# Mutating a helical minibinder against a Methylobacterium DUF1353 protein

The target is a DUF1353 domain-containing protein from Methylobacterium: MLAACATLAQPGPGGRLKGKLIVEWKGENRFAYLPDPKDPLTFVTTDNRAIIPQPMYTDGGSIPPILQPIPGFSPWGYGPAYIVHDWLFEQHRCGYPGADQISFDDSARILGEVIDTLMREGMVPQNPEARGLIEAGVRTPFARRLWDAPPSGTNCQTPAVASLRRATPEGPTVVQIDFSRPRRFR

The starting binder has 67 residues: MRRLSRKERELREFEEYYLRVVNYLVKHREEFLEQYPGVGDSPDYFDYILEQQYRNFLRAVEAVLND

Modelled complex:
Amino acid sequence: MLAACATLAQPGPGGRLKGKLIVEWKGENRFAYLPDPKDPLTFVTTDNRAIIPQPMYTDGGSIPPILQPIPGFSPWGYGPAYIVHDWLFEQHRCGYPGADQISFDDSARILGEVIDTLMREGMVPQNPEARGLIEAGVRTPFARRLWDAPPSGTNCQTPAVASLRRATPEGPTVVQIDFSRPRRFR
Amino acid sequence: MRRLSRKERELREFEEYYLRVVNYLVKHREEFLEQYPGVGDSPDYFDYILEQQYRNFLRAVEAVLND
Repeated sequence: MLAACATLAQPGPGGRLKGKLIVEWKGENRFAYLPDPKDPLTFVTTDNRAIIPQPMYTDGGSIPPILQPIPGFSPWGYGPAYIVHDWLFEQHRCGYPGADQISFDDSARILGEVIDTLMREGMVPQNPEARGLIEAGVRTPFARRLWDAPPSGTNCQTPAVASLRRATPEGPTVVQIDFSRPRRFR
Repeated sequence: MRRLSRKERELREFEEYYLRVVNYLVKHREEFLEQYPGVGDSPDYFDYILEQQYRNFLRAVEAVLND
């Protein structure tokens, strides 16, 4: 009898996504999520918890490398899901406020919920198989080891906090997407 | 019968997941390559992608074994 493959999570109804996703290139391999203070990227989970990523470097370190060739992995595809997921890892590994309220299992589920939201809003194609594989990927022992590991690289370094107060960004904006407008209703 | 060690369970889970990713890529080869016009037309590009998945899998195995 084949060992049961882990059942891929099926798409759910999704939550609510609003605000702006702004990523700035900081030179070399450094990218930073820099919230618009008037309209920060915000995800409200299906159980009504608000996740509001704070400024952080985001170099894809929380995403297992094995996920990189799956369709939709690009910074423009499932970007808000990856930013939210990177933030939950950062919050946990750095011990930021609220870290004790989000488990590793929650972080994986929330990633899937953001993808479900993007599919519902028509921002990405319907792809339940990729959605399931991506959540399964961030539930692997590799992701667990990263969740449990001490910070490394640019973790817990807050990008551009001083330059947010100076009004001039340090480098070009490589992503800016506005999720505050509702998608066309169906 | 024999209870698997933590490392043995983790390696089996990684291998299972790696095979799922490869099967997904092979099943959806044309859809995947359509995202990369030009380079995706090269007969070797998909082989390169599968090789990168294998290298990523080996990296995960090494991390477990060195833990």

The site combines a largely nonpolar stretch, P65 to P71, with helical surface running from E129 to R145. The binder's first helix supplies most of the contacts: Y17 and Y24 lie against hydrophobic side chains, while E10 and K27 form salt bridges to the target's R145 and E129. The second helix touches the target around I66 and P69.

All structures and binding changes here are computed predictions, not measurements. Mutations are always in the binder, and each variant is compared with the incumbent, the best design so far.

## 1. Y24F and A63G

The predicted effect is negative, and the variant cannot be placed reliably. Y24 rests against the target's I70, P71 and L133, among others, and hydrogen-bonds to N127, which phenylalanine's ring cannot do. A63 has no regular contact, but glycine may weaken its helix, so either mutation could be responsible.

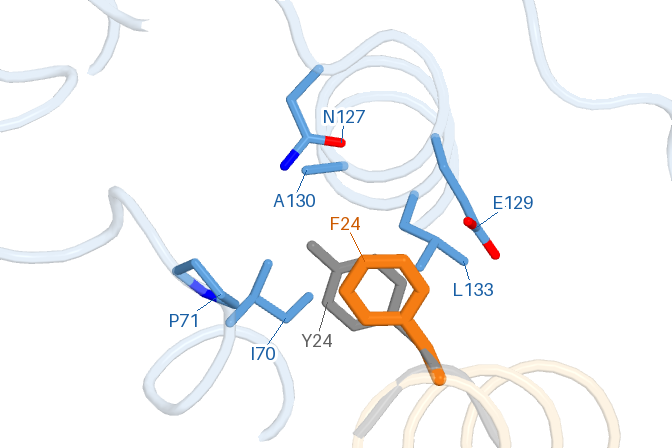
Y24F, overlaid on the earlier pose, with the old side chain gray, the new one orange and target residues I70, P71, N127 and L133 blue. Throughout, dashed lines are the polar contacts of just the one model drawn; the description keeps to bonds found in a majority of the models.

## 2. R12E and Q35E

This pair is predicted to be about neutral. Position 12 goes from no regular contact to grazing the target's L2. E35 keeps glutamine's contact with target P71 and adds a hydrogen bond to the G72 backbone. Meanwhile binder N56 loses its bond to the P65 backbone, perhaps cancelling any gain.

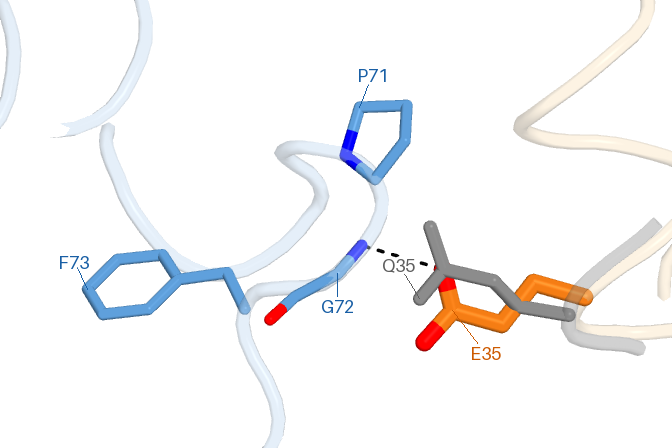
Q35E beside target P71, G72 and F73.

## 3. H28N and Q35W

Here the predicted effect is negative, with no dependable pose. H28 hydrogen-bonds to the target's E129, and the shorter asparagine may not reach it. Tryptophan may also be too bulky where Q35 meets target P71.

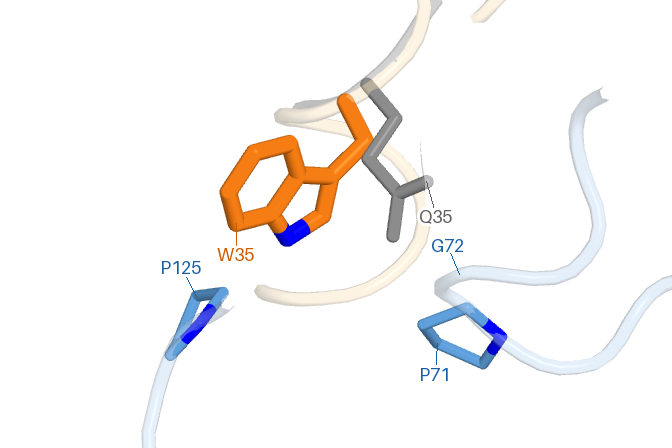
Q35W, overlaid on the earlier pose, near target P71, G72 and P125.

## 4. F14R and Q53E

The predicted effect is strongly negative, and the binding mode becomes uncertain. F14 lies against the target's T140, P141 and F142, so arginine would bring positive charge into the neighborhood of R145. Q53 donates a hydrogen bond to the target's I66 backbone; glutamate would give that up and put a charge on nonpolar surface.

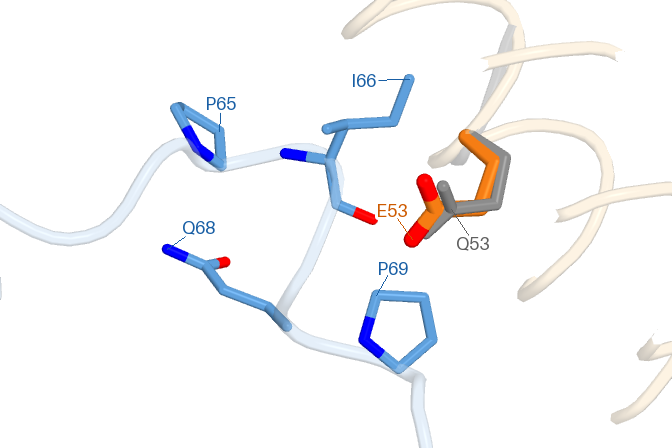
Q53E, overlaid on the earlier pose, with target P65, I66, Q68 and P69.

## 5. E10Q

On its own, this mutation has a negative predicted effect. E10 touches the target's P141 and forms a salt bridge with R145. The variant's pose is unreliable, but glutamine preserves the shape and removes the charge, so the salt bridge is the likely loss.

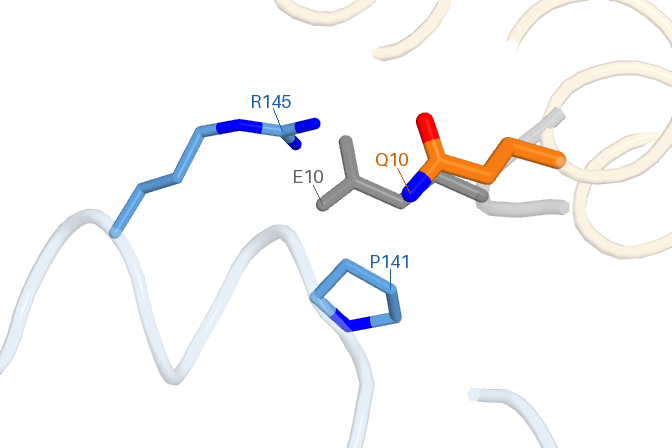
E10Q with target P141 and R145.

## 6. R20I and Y24W

Together these have a strongly negative predicted effect and leave no trustworthy pose. R20 reaches the target's C5 and L8, a long way for isoleucine. Tryptophan may overfill Y24's place between target P71 and L133, and it lacks the hydroxyl for N127.

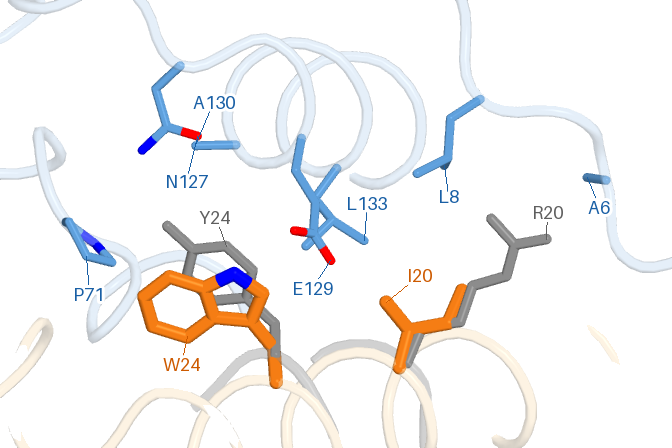
Y24W and R20I, overlaid on the earlier pose, with target L8, P71, N127 and L133.

## 7. Y17I and Y18W

The prediction is negative, and the complex is poorly defined. Y17 spans the target's I66, L67, L133, A136, G137 and T140, a surface that isoleucine probably cannot cover as a ring does. Tryptophan could also crowd Y18's contact with I66.

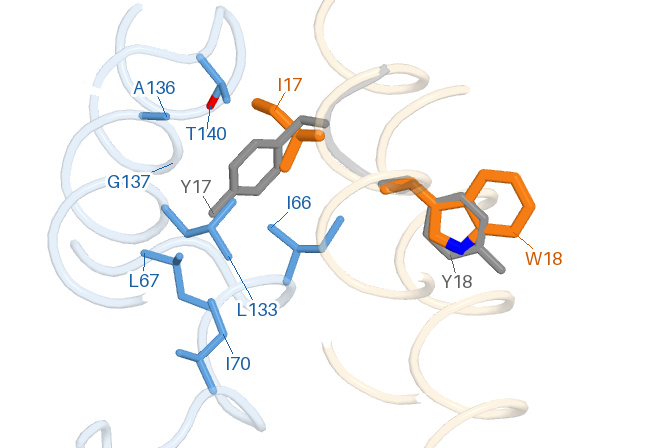
Y17I and Y18W, overlaid on the earlier pose, with target I66, L67, L133 and T140.

## 8. E10Q and Y18I

A negative effect is predicted, again without a settled pose. Removing the charge that pairs with target R145 was unfavorable by itself, so this says little about isoleucine replacing Y18 against the target's I66.

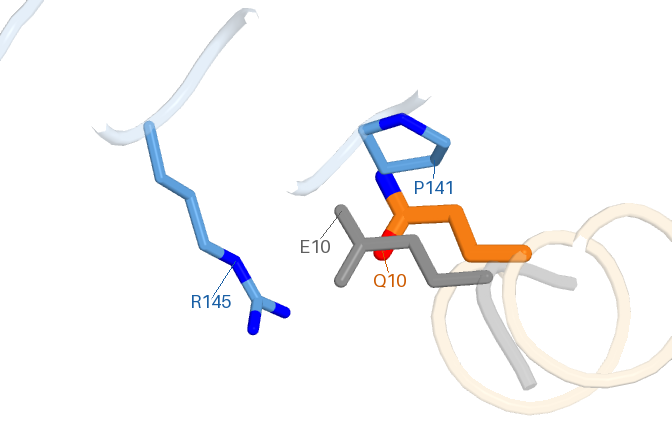
E10Q next to target P141 and R145.

## 9. P43D and Q53L

The predicted effect is positive, and the variant becomes the incumbent. L53 gives up glutamine's backbone hydrogen bond and its contact with target P69 but stays against I66, a natural partner for leucine. Binder Q52 now meets P69. Neither residue at 43 regularly touches the target, though aspartate could affect the second helix itself, so the credit cannot be assigned.

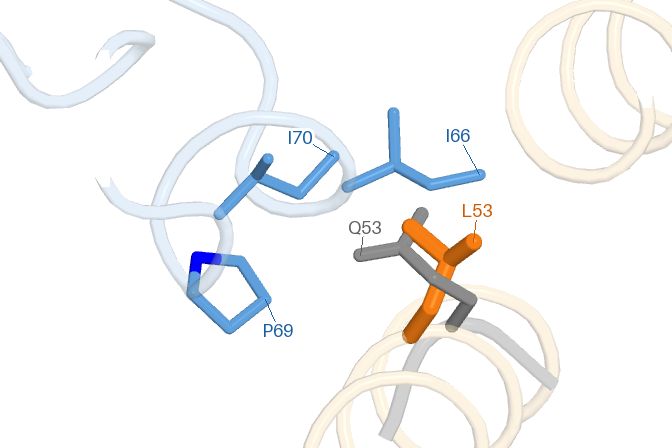
Q53L with target I66, P69 and I70.

## 10. F32L and Q52N

The predicted effect is neutral. The smaller L32 only brushes the target's P71, where F32 made firm contact, while N52 keeps the contact with P69. New contacts elsewhere, including binder A60 with target F142, may compensate. The incumbent stays.

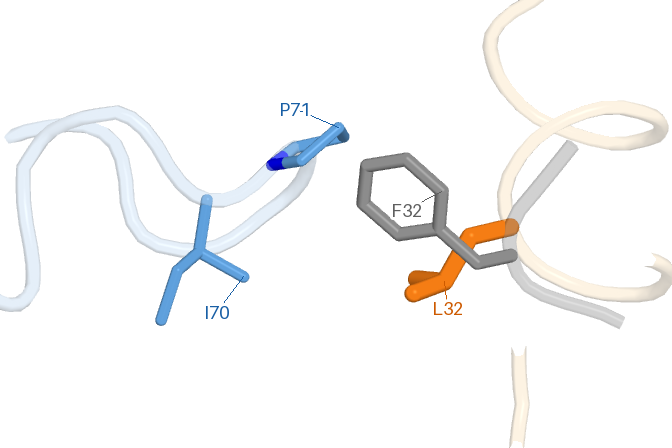
F32L beside target I70 and P71.

## 11. F14E

This single mutation has a strongly positive predicted effect and is carried forward. In the incumbent, F14 leans on the target's F142; E14 instead touches P141 and hydrogen-bonds to the F142 backbone. These target residues begin a helix, where exposed backbone NH groups typically suit a carboxylate. Binder A60 and A63 also gain contact with F142, suggesting that removing the ring lets the second helix settle closer.

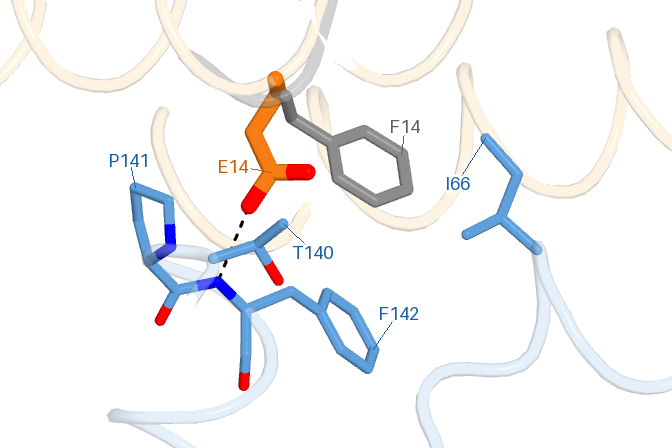
F14E with target I66, T140, P141 and F142.

## 12. Q35E and N56Y

Little change is predicted. Position 35 only skims the target with either side chain. Y56 trades asparagine's hydrogen bond to the target's P65 backbone, and its contact with I66, for contact with F142. The exchange appears even, and neither mutation is kept.

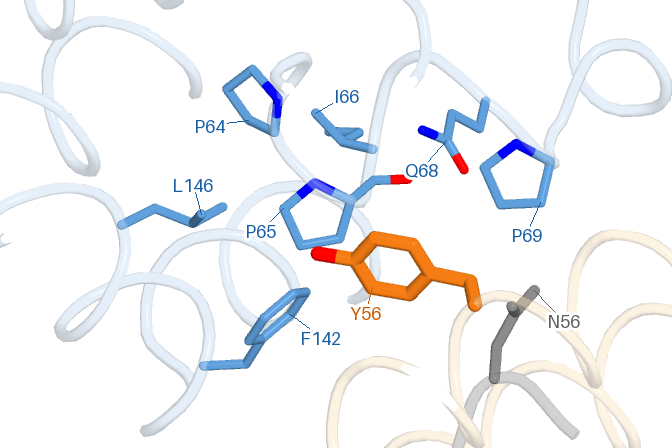
N56Y among target P65, I66 and F142.

## 13. R20I and A63L

The predicted effect is negative. I20 still touches the target's L8 but loses arginine's hydrogen bond to the A6 backbone and its contact with L133. Binder Y24 also loses its bond to N127. L63 adds target R145 to alanine's contact with F142, so the losses around position 20 seem the likelier cause.

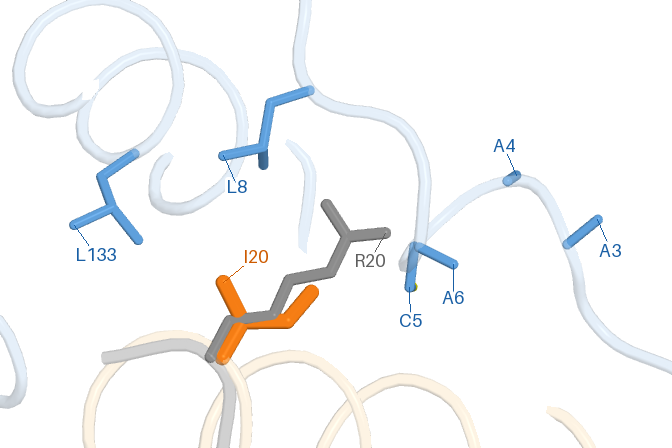
R20I with target C5, A6, L8 and L133.

## 14. R6E and E13T

The outcome is predicted to be neutral, and the incumbent stands. E6 removes a positive charge close to the target's R145 but makes no lasting contact. T13 touches target P141 just as glutamate did. Relieving the apparent repulsion brings no net gain in this pairing.

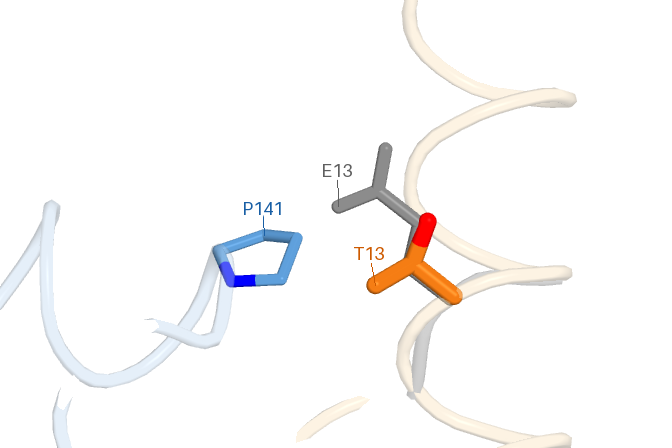
E13T against target P141.

## 15. N56Y

Alone, this mutation is also neutral in the prediction and is not kept. The ring reaches the target's P64, P65 and F142 at the cost of the backbone hydrogen bond. Position 56 and binder Y17 and Y18 all lose contact with target I66, so the extra bulk seems merely to redistribute the packing.

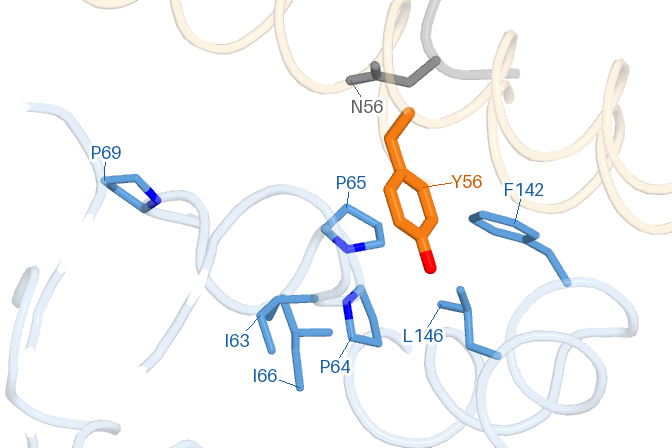
N56Y with target P64, P65, I66 and F142.

## 16. E14K and L53A

The predicted effect is strongly negative, and no convincing pose remains. Lysine reverses the charge of the side chain bonded to the target's F142 backbone. Alanine removes most of the leucine lying against target I66 and I70. Either could be costly.

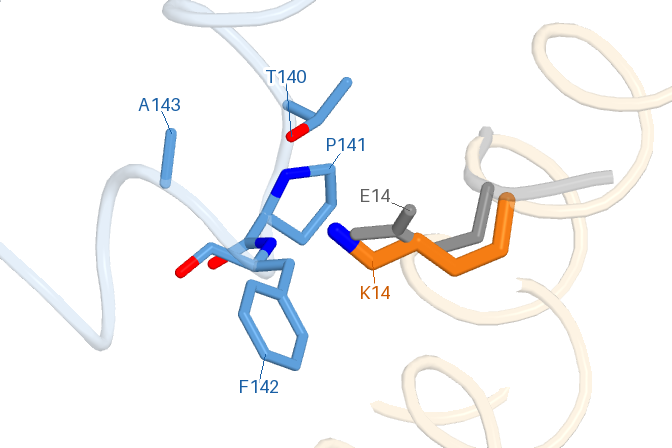
E14K, overlaid on the earlier pose, near target T140, P141 and F142.

## 17. Y17F and V64I

This pair has a positive predicted effect and becomes the incumbent. F17 loses the hydrogen bond to the target's L133 backbone yet keeps tyrosine's other contacts, suggesting that the ring is what matters. V64 only grazed target R145, whereas the larger I64 sits against both R145 and P141. That is a plausible source of the gain, although neither mutation is tested alone.

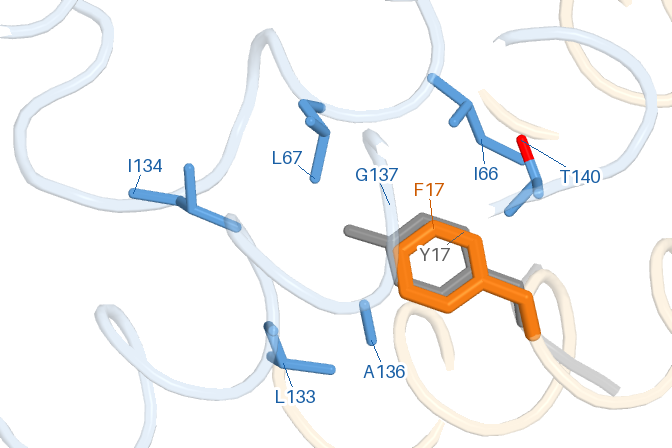
Y17F with target I66, L67, L133, A136, G137 and T140.

## What the predictions favor

The best design carries F14E, Y17F, P43D, Q53L and V64I. It is predicted to bind far better than the start, with a confidently modelled interface.

Its sequence is: MRRLSRKERELREEEEFYLRVVNYLVKHREEFLEQYPGVGDSDDYFDYILEQLYRNFLRAVEAILND

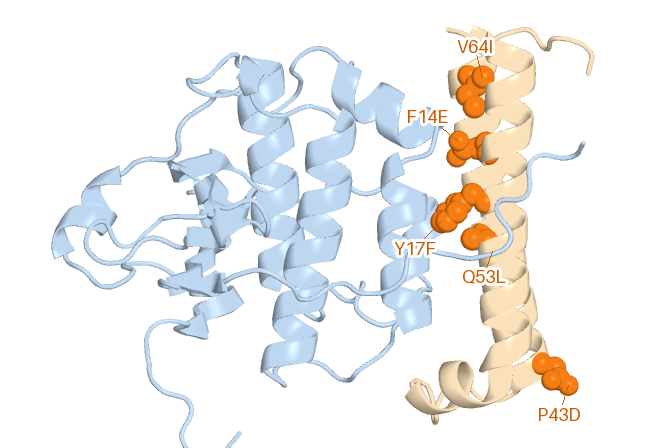
The final complex, with the target pale blue, the binder pale orange and the mutated side chains as orange spheres.

The clearest preference is for acidic side chains near the target's P141 to R145: binder E10 for the salt bridge and E14 for the F142 backbone. Both rest on single mutations. Binder D67 also pairs with R145, and K27 and H28 engage target E129.

The nonpolar surface appears to want an aromatic ring at binder position 17, with no need for a hydroxyl, tyrosine at 24, leucine at 53 against target I66, and isoleucine at 64 against P141. Arginine at 20 supplies reach to the target's N-terminal loop. This evidence comes from paired mutations and is less certain. Positions 35 and 56 tolerate glutamate and tyrosine, respectively, without benefit.

The predictions argue against neutralizing E10. More tentatively, they disfavor positive charge at 14, glutamate or alanine at 53, isoleucine at 17 or 20, and tryptophan at 18, 24 or 35.